# Side-chain replacements in an antibody against ribonuclease VapC

The target, bacterial ribonuclease VapC: MTFLLDTNVISEGFRRFPDHNVIDWLDEVPEESTFISAVTVGEVRKGIEKLPLGRRRRNLEVWLVESLVPRFEGRILAVDAAVADLWGRTLAACQANGRPVDPIDTQIGATALCYELTLATRNLADFAPMGVELFNPWGVEA

The starting antibody Fv, with heavy and light chains each numbered sequentially: VH: QVQLVQSGAEVKKPGASVKVSCKAFGYWFAFYHLHWVRQAPGQGLEWVGWIQPIYGDTNYAQKFQGRVTMTRDTSISTAYMELSRLRSDDTAVYYCARARVKDKSLDIWGQGTMVTVSS VL: DIQMTQSPSSVSASVGDRVTIACRASESISKSLNWYQQRPGKAPQLLIYAASKLESGVPSRFSGSGSGTDFTLTINSLQPEDFATYYCQQDYSDTFTFGGGTKLEIK

In silico complex, binder last:
Amino acid sequence: MTFLLDTNVISEGFRRFPDHNVIDWLDEVPEESTFISAVTVGEVRKGIEKLPLGRRRRNLEVWLVESLVPRFEGRILAVDAAVADLWGRTLAACQANGRPVDPIDTQIGATALCYELTLATRNLADFAPMGVELFNPWGVEA
Amino acid sequence: QVQLVQSGAEVKKPGASVKVSCKAFGYWFAFYHLHWVRQAPGQGLEWVGWIQPIYGDTNYAQKFQGRVTMTRDTSISTAYMELSRLRSDDTAVYYCARARVKDKSLDIWGQGTMVTVSS
Amino acid sequence: DIQMTQSPSSVSASVGDRVTIACRASESISKSLNWYQQRPGKAPQLLIYAASKLESGVPSRFSGSGSGTDFTLTINSLQPEDFATYYCQQDYSDTFTFGGGTKLEIK
């Protein structure tokens, strides 16, 4: 089984008290079976830019550039013409069915649909209208 | 498989420095605190400190403040501990150990690095 | 720092015996207490966490109990492979501390 990792899965590792189910799952899934969207790189960078200037921000920047991005070399999926076409179709279909979705989330969802990946995310409800296969690595939330 | 592999044994003279490395395999190195624990010959375990690899935050035992520096390189999943102004009572096996996210217990240990300080 | 005191420092026992090792914290640490086993020439291994929870793969003859300041590790029906040194360690504070260790020798 191959996964597209939503941004919230990756950023759980940045939290002061990360959920151990997510971290344990990340360690169990084969690395070569995991992908990220280029949009996720942008969202992580955006989160870094919101941090105050200082040592912690600089260290996270180094981690993004020198650790995260190289780790996914060959497995960072661009929003190319095929993904963008599917993104536009997905947005329109969801709106026509009265289930509007966020355009940024839809780029990630369309990437998963285009490459036939299971989307790992906490936000199952946000992606459900798109028809993408979903997995919540936070486990069964009670 | 999850493991921590440390650099080889070191022999140093008093006043020198030593830098021990600890390379992680099979898990997301950046997401776990990594601890250093030492054990002098025939003695018990002594906590040296921890590093959080993403942010580089550290916390050292008071005994080692000013002499120990913990660093890492997340691109190669490797942590380092440098101890300066070595004395004969720094002779010990130095272990790295991963702190589990759910409970902070030290669930994975390196094989240890013997550091001998002799004149 | 939170001081951890183990007793006894050593114990000799026979296969099949029940052995109890005590660990006392200088202030309340709730259940933030771990036990490690170290066999001669080997790195320590996690045995029990959160005072009483067995690590995966640890035999059920091991048990831990306690809360606050007083903790015990119990080995029921001692086996030859249990010859080792046992350490308690608190993770309540950001500055971890270990007990002095208890060496268990098989008669």

The site was mostly helical. It combined hydrophobic target residues, including F14, I23, L26, L60 and W63, with charged ones such as D24, D27 and R56. The antibody met it with its three heavy-chain CDR loops and a short stretch of heavy framework.

Every structure and outcome here was predicted, and none was measured. Each mutant was built on and compared with the reference, meaning the best design up to that point.

## 1. Heavy I54T and R98M

The first mutant combined heavy I54T with heavy R98M and ranked far worse than the starting design. Heavy I54 in CDR-H2 had rested against target F14, while heavy R98 in CDR-H3 had only grazed target D27. The mutant could not be placed reliably on the target. A smaller, more polar threonine may have covered F14 poorly, but either replacement could have been responsible.

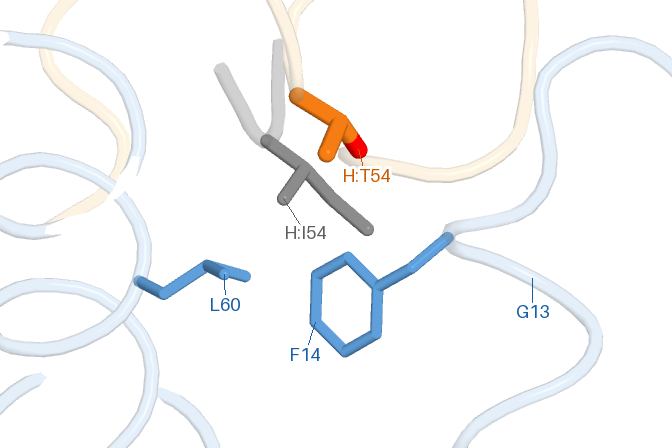
Heavy I54T near target G13, F14 and L60, with the old side chain in gray, the new one in orange and target residues in blue. Throughout, dashed lines are the polar contacts of just the one model drawn; the description keeps to bonds found in a majority of the models.

## 2. Heavy F31Y

Heavy F31Y, in CDR-H1, was predicted to strengthen binding, and this mutant became the reference. Tyrosine kept the phenylalanine's contacts with target G13, I23, L26 and W63 and added a hydrogen bond to the backbone of target I10. That bond probably explained the gain, since a hydroxyl can suit hydrophobic surroundings if it finds a partner there.

Elsewhere, heavy I54 gained a contact with target W63 as heavy A30 lost one, and heavy R72 gave up its hydrogen bond to target N59.

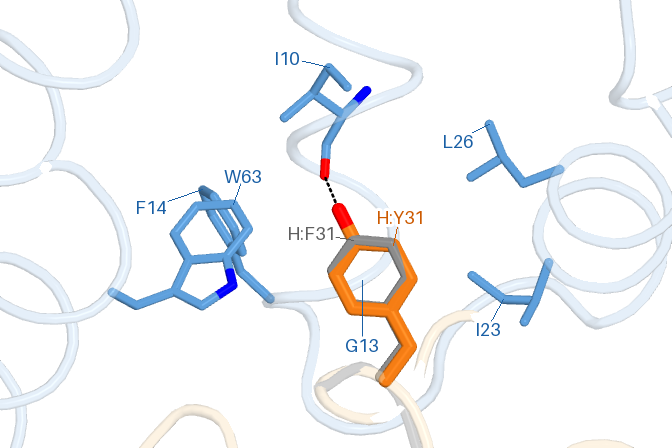
Heavy F31Y among target I10, G13, F14, I23, L26 and W63.

## 3. Heavy Y31W

Enlarging the ring with heavy Y31W brought a large predicted loss. No dependable binding geometry emerged for the mutant. Tryptophan lacks the hydroxyl that had reached the backbone of target I10, and its double ring may have been too bulky for the pocket lined by target G13, I23, L26 and W63.

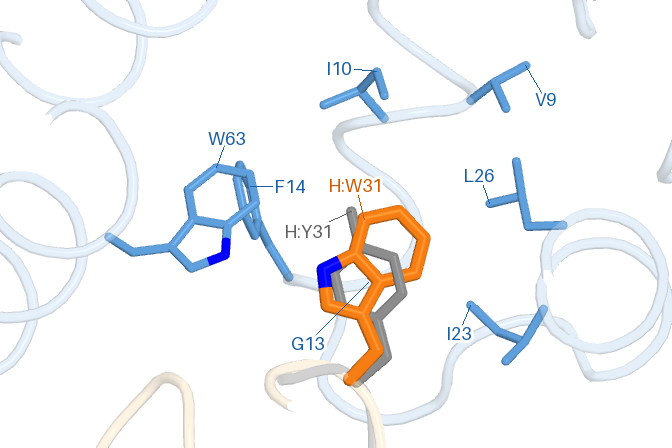
Heavy Y31W with target I10, G13, I23, L26 and W63.

## 4. Heavy Y55V

With heavy Y55V, in CDR-H2, the antibody was predicted to bind far more weakly. The tyrosine had lain against target F14, R56 and L60 and hydrogen-bonded to the F14 backbone. Valine's contacts were uncertain, but such a short, branched side chain probably could not span the same surface.

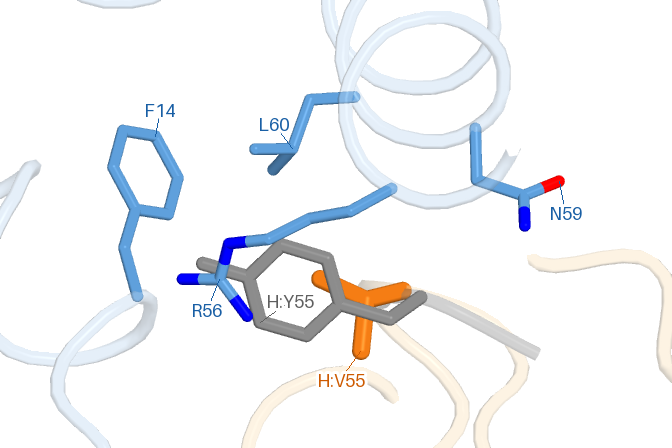
Heavy Y55V beside target F14, R56, N59 and L60.

## 5. Heavy Y32W and I54F

Heavy Y32W and I54F together ranked far worse. Heavy Y32 had touched target I23 and hydrogen-bonded to target D27, while heavy I54 had sat against target F14 and W63. Both replacements added bulk, so crowding was plausible, but without a trustworthy model of the complex, neither could be singled out.

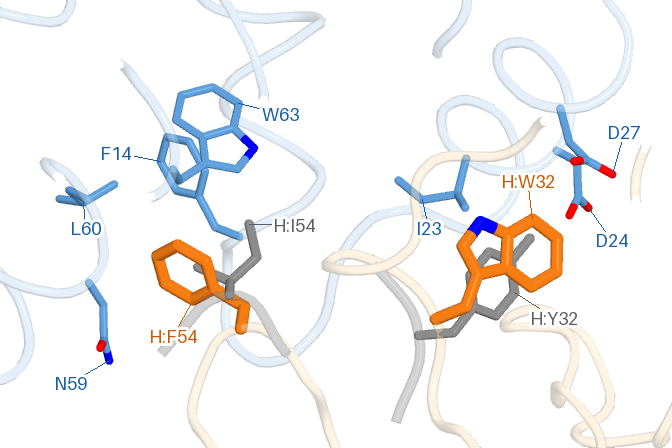
Heavy Y32W and I54F with target F14, I23, D27, L60 and W63.

## 6. Heavy Y55F

Removing a hydroxyl through heavy Y55F left predicted binding about the same, and the reference kept its tyrosine. Phenylalanine still covered target F14, R56 and L60, and its main chain still bonded to target R55 and N59. The hydrogen bond to the F14 backbone disappeared, as did the contact between heavy I54 and target W63. In this background, the ring seemed to do most of the work.

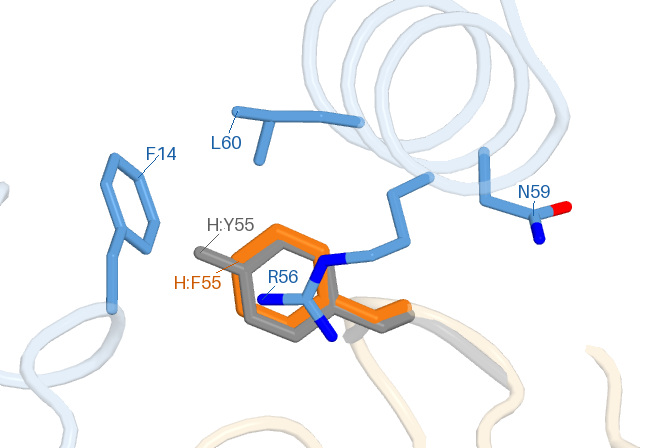
Heavy Y55F beside target F14, R56, N59 and L60.

## 7. Heavy Y31I

Heavy Y31I was predicted to weaken binding greatly, and the antibody's position on the target became uncertain. Isoleucine is hydrophobic, but it offers neither a broad ring for target I23, L26 and W63 nor a hydroxyl for the backbone of target I10. Hydrophobicity alone was apparently not enough for this pocket.

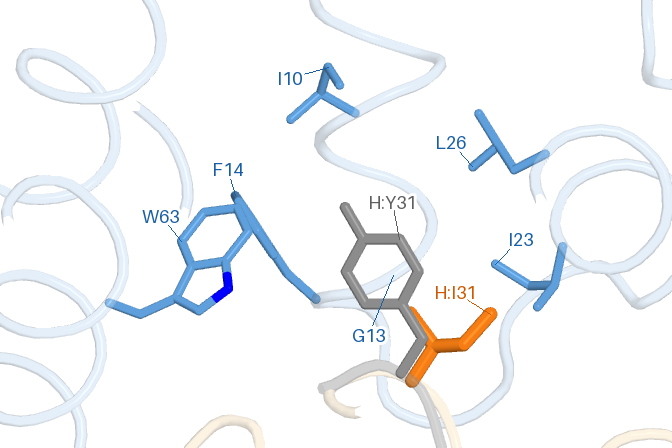
Heavy Y31I, superimposed on the reference pose, with target I10, G13, I23, L26 and W63.

## 8. Heavy Y32V

Heavy Y32V, in CDR-H1, gave a predicted gain and was carried forward. The tyrosine had pressed against target I23 and D27 and hydrogen-bonded to the latter, whereas valine merely brushed I23. Those local losses did not explain the result.

Farther away, heavy I54 reached target L60, and the framework gained two hydrogen bonds to target S67, from the heavy T74 side chain and the heavy S75 backbone. Removing the ring may have let the antibody settle more favorably.

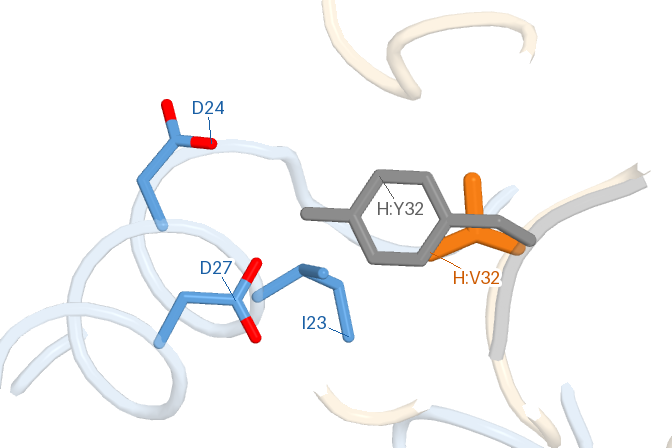
Heavy Y32V near target I23, D24 and D27.

## 9. Heavy Y55Q

The heavy Y55Q mutant ranked far worse than the new reference. Glutamine retained the main-chain bonds to target R55 and N59 and still touched target L60, but no longer covered target F14 or R56 or bonded to the F14 backbone. The two recent bonds to target S67 also went. A new hydrogen bond from heavy Q52 to the backbone of target R15 apparently could not make up for the missing ring.

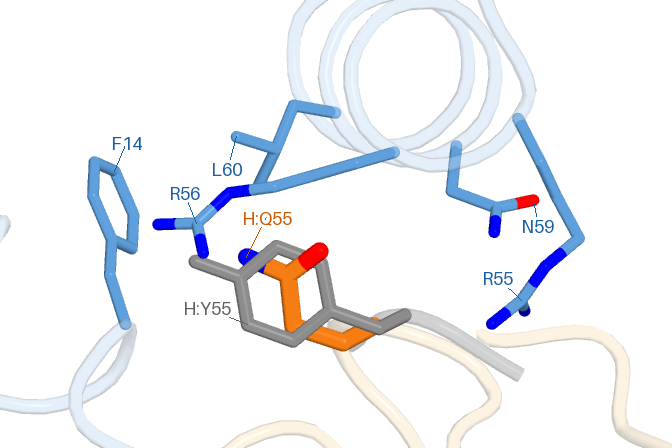
Heavy Y55Q with target F14, R55, R56, N59 and L60.

## 10. Heavy Y31F and Y55F

Stripping two hydroxyls at once, with heavy Y31F and Y55F, produced a large predicted loss. The rings kept most of their packing, but the hydrogen bonds to the backbones of target I10 and F14 vanished. Heavy position 31 also lost touch with target F14, and two bonds to target S67 broke, although heavy R72 regained its bond to target N59.

Mutants 2 and 6 pointed to position 31 as the likelier cause. The size of the loss hinted that the hydroxyl at 55 might matter more once the other was gone.

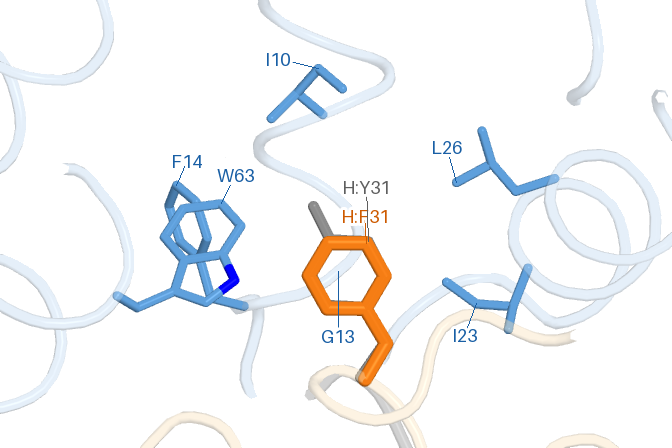
Heavy Y31F among target I10, G13, F14, I23, L26 and W63.

## 11. Heavy Y31V and Q52G

The mutant carrying heavy Y31V and Q52G was predicted to bind much more weakly, and it yielded no convincing complex. Valine removed the ring and hydroxyl that had engaged the pocket by target I10, echoing mutant 7. Heavy Q52 had only skimmed target R56, but a flexible glycine could have loosened CDR-H2, so both replacements may have contributed.

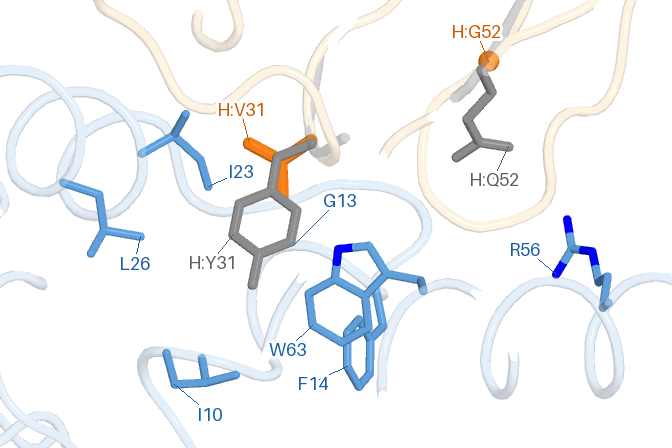
Heavy Y31V and Q52G, superimposed on the reference pose, with target I10, F14, I23, R56 and W63.

## 12. Heavy Y55D

Heavy Y55D introduced a negative charge and ranked far worse. The aspartate formed a salt bridge with target R56 and still touched target L60, but lost contact with target F14. Meanwhile, heavy D57 lost its own salt bridge to R56, and two bonds to target S67 disappeared. The mutant seemed to have exchanged one ion pair for another while giving up aromatic packing.

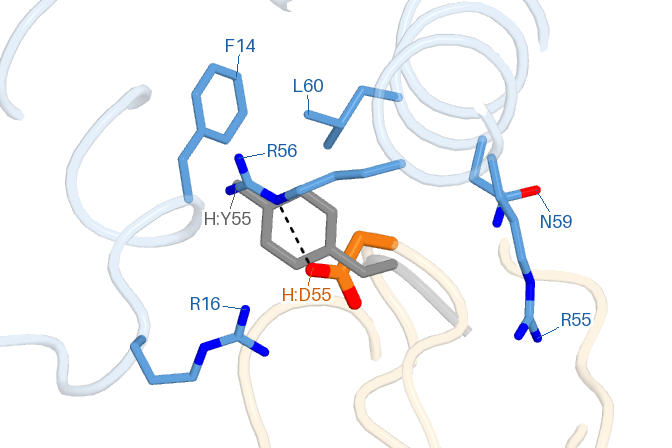
Heavy Y55D with target F14, R16, R55, R56, N59 and L60.

## 13. Heavy I54P and G56I

Pairing heavy I54P with G56I was predicted to weaken binding sharply. Heavy I54 had nestled against target F14, L60 and W63, while heavy G56 had made only glancing contact with target R55 and N59. Proline restricts the backbone, and isoleucine cannot adopt many conformations open to glycine. Either could have distorted CDR-H2, though the modelled complex was too uncertain to tell.

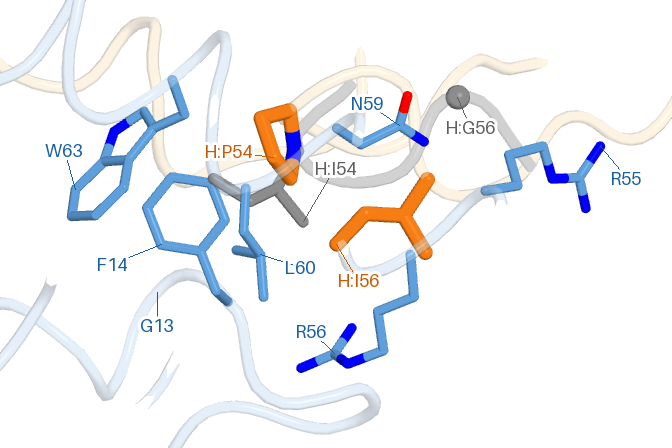
Heavy I54P and G56I near target F14, R55, N59, L60 and W63.

## 14. Heavy V32R and light S93T

With heavy V32R and light S93T, the antibody was predicted to bind more tightly, and both replacements entered the reference. Where valine had hardly reached target I23, arginine lay against it and formed salt bridges with target D24 and D27. Its long hydrocarbon stem and positive tip suited a hydrophobic residue beside two acids.

Light position 93, in CDR-L3, made no lasting target contact before or after. The arginine was therefore the likelier contributor, although it was not tested alone.

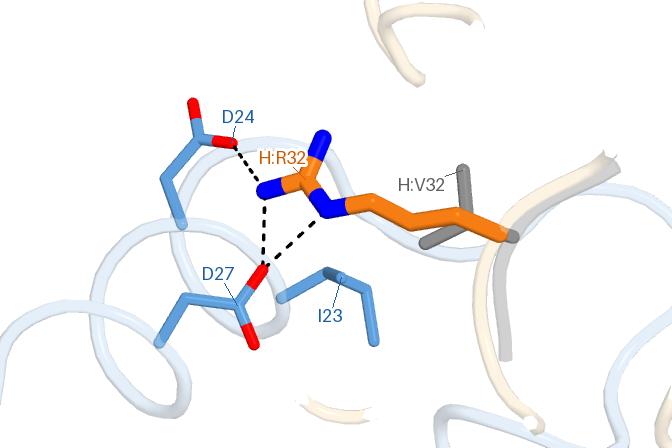
Heavy V32R near target I23, D24 and D27.

## 15. Heavy W28Q and V101M

Heavy W28Q and V101M together caused a large predicted loss. In CDR-H1, glutamine preserved tryptophan's hydrogen bond to the backbone of target L26 and added one to target R71, but gave up packing against target L68, R71 and F72. In CDR-H3, methionine touched target P18, H20 and I23, just as valine had.

Heavy Y31 also lost contact with target F14 and W63, and heavy T74 lost its backbone bond to target S67. The contacts suggested the missing tryptophan as the main cause, without clearing the methionine.

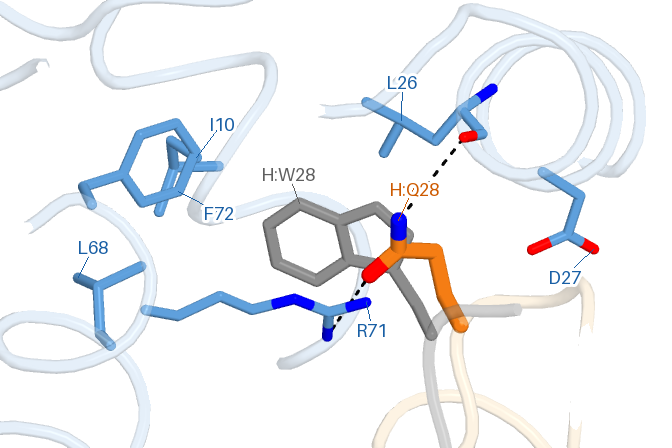
Heavy W28Q with target L26, D27, L68, R71 and F72.

## 16. Heavy R32I

Heavy R32I ranked worse, so the arginine stayed. Isoleucine maintained contact with target I23 but could not form the salt bridges to target D24 and D27. Because light T93 was present in both designs, this comparison supported a contribution from the arginine itself, probably through its charge.

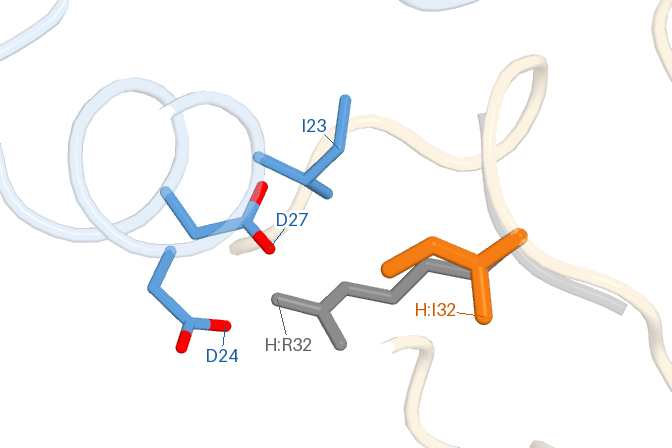
Heavy R32I near target I23, D24 and D27.

## 17. Heavy Y55D

Heavy Y55D, now tried alongside heavy R32, was again a predicted loss, though a less severe one than in mutant 12. Aspartate paired with target R56 but lost the tyrosine's packing against target F14, R56 and L60 and its bond to the F14 backbone. Heavy Y31 also lost touch with F14. In both backgrounds, a salt bridge appeared to be a poor substitute for the ring.

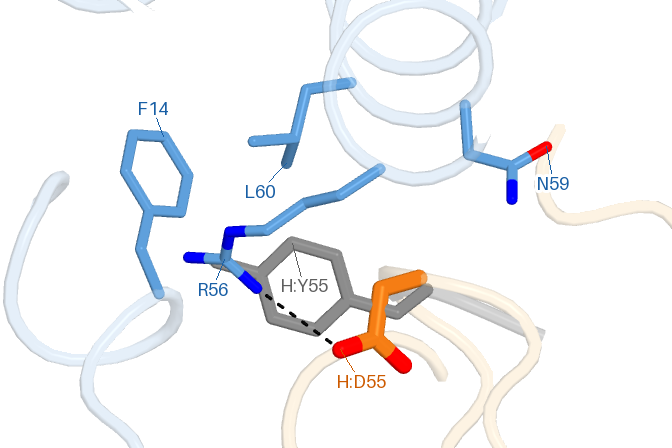
Heavy Y55D beside target F14, R56, N59 and L60.

## The final design and what the target favored

Mutant 14 was the best overall and ranked far better than the start. It carried heavy F31Y, heavy Y32R (by way of valine) and light S93T.

Its sequence: VH: QVQLVQSGAEVKKPGASVKVSCKAFGYWFAYRHLHWVRQAPGQGLEWVGWIQPIYGDTNYAQKFQGRVTMTRDTSISTAYMELSRLRSDDTAVYYCARARVKDKSLDIWGQGTMVTVSS VL: DIQMTQSPSSVSASVGDRVTIACRASESISKSLNWYQQRPGKAPQLLIYAASKLESGVPSRFSGSGSGTDFTLTINSLQPEDFATYYCQQDYTDTFTFGGGTKLEIK

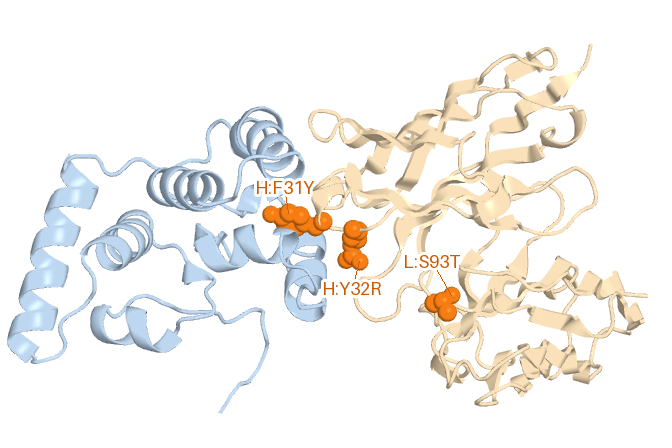
The whole final complex, with the target in pale blue, the antibody in pale orange and side chains that differ from the start as orange spheres.

The predictions favored an interface built around three heavy-chain aromatics. Position 31 did best with tyrosine, which filled a hydrophobic pocket and bonded to the backbone of target I10. Position 55 needed a ring across target F14, R56 and L60, and phenylalanine served about as well as tyrosine while heavy Y31 was present. Heavy W28 covered target L26, L68, R71 and F72, though it was only replaced as part of a pair. The same caveat applied to the hydrophobic contacts made by heavy I54 and V101.

At heavy 32, facing target D24 and D27, the predictions preferred arginine. They argued against tryptophan or branched aliphatic residues at heavy 31, against valine, glutamine or aspartate at heavy 55, and against removing both tyrosine hydroxyls together. Charge was favored where it added salt bridges and left the rings in place, but not where it came at the cost of aromatic packing.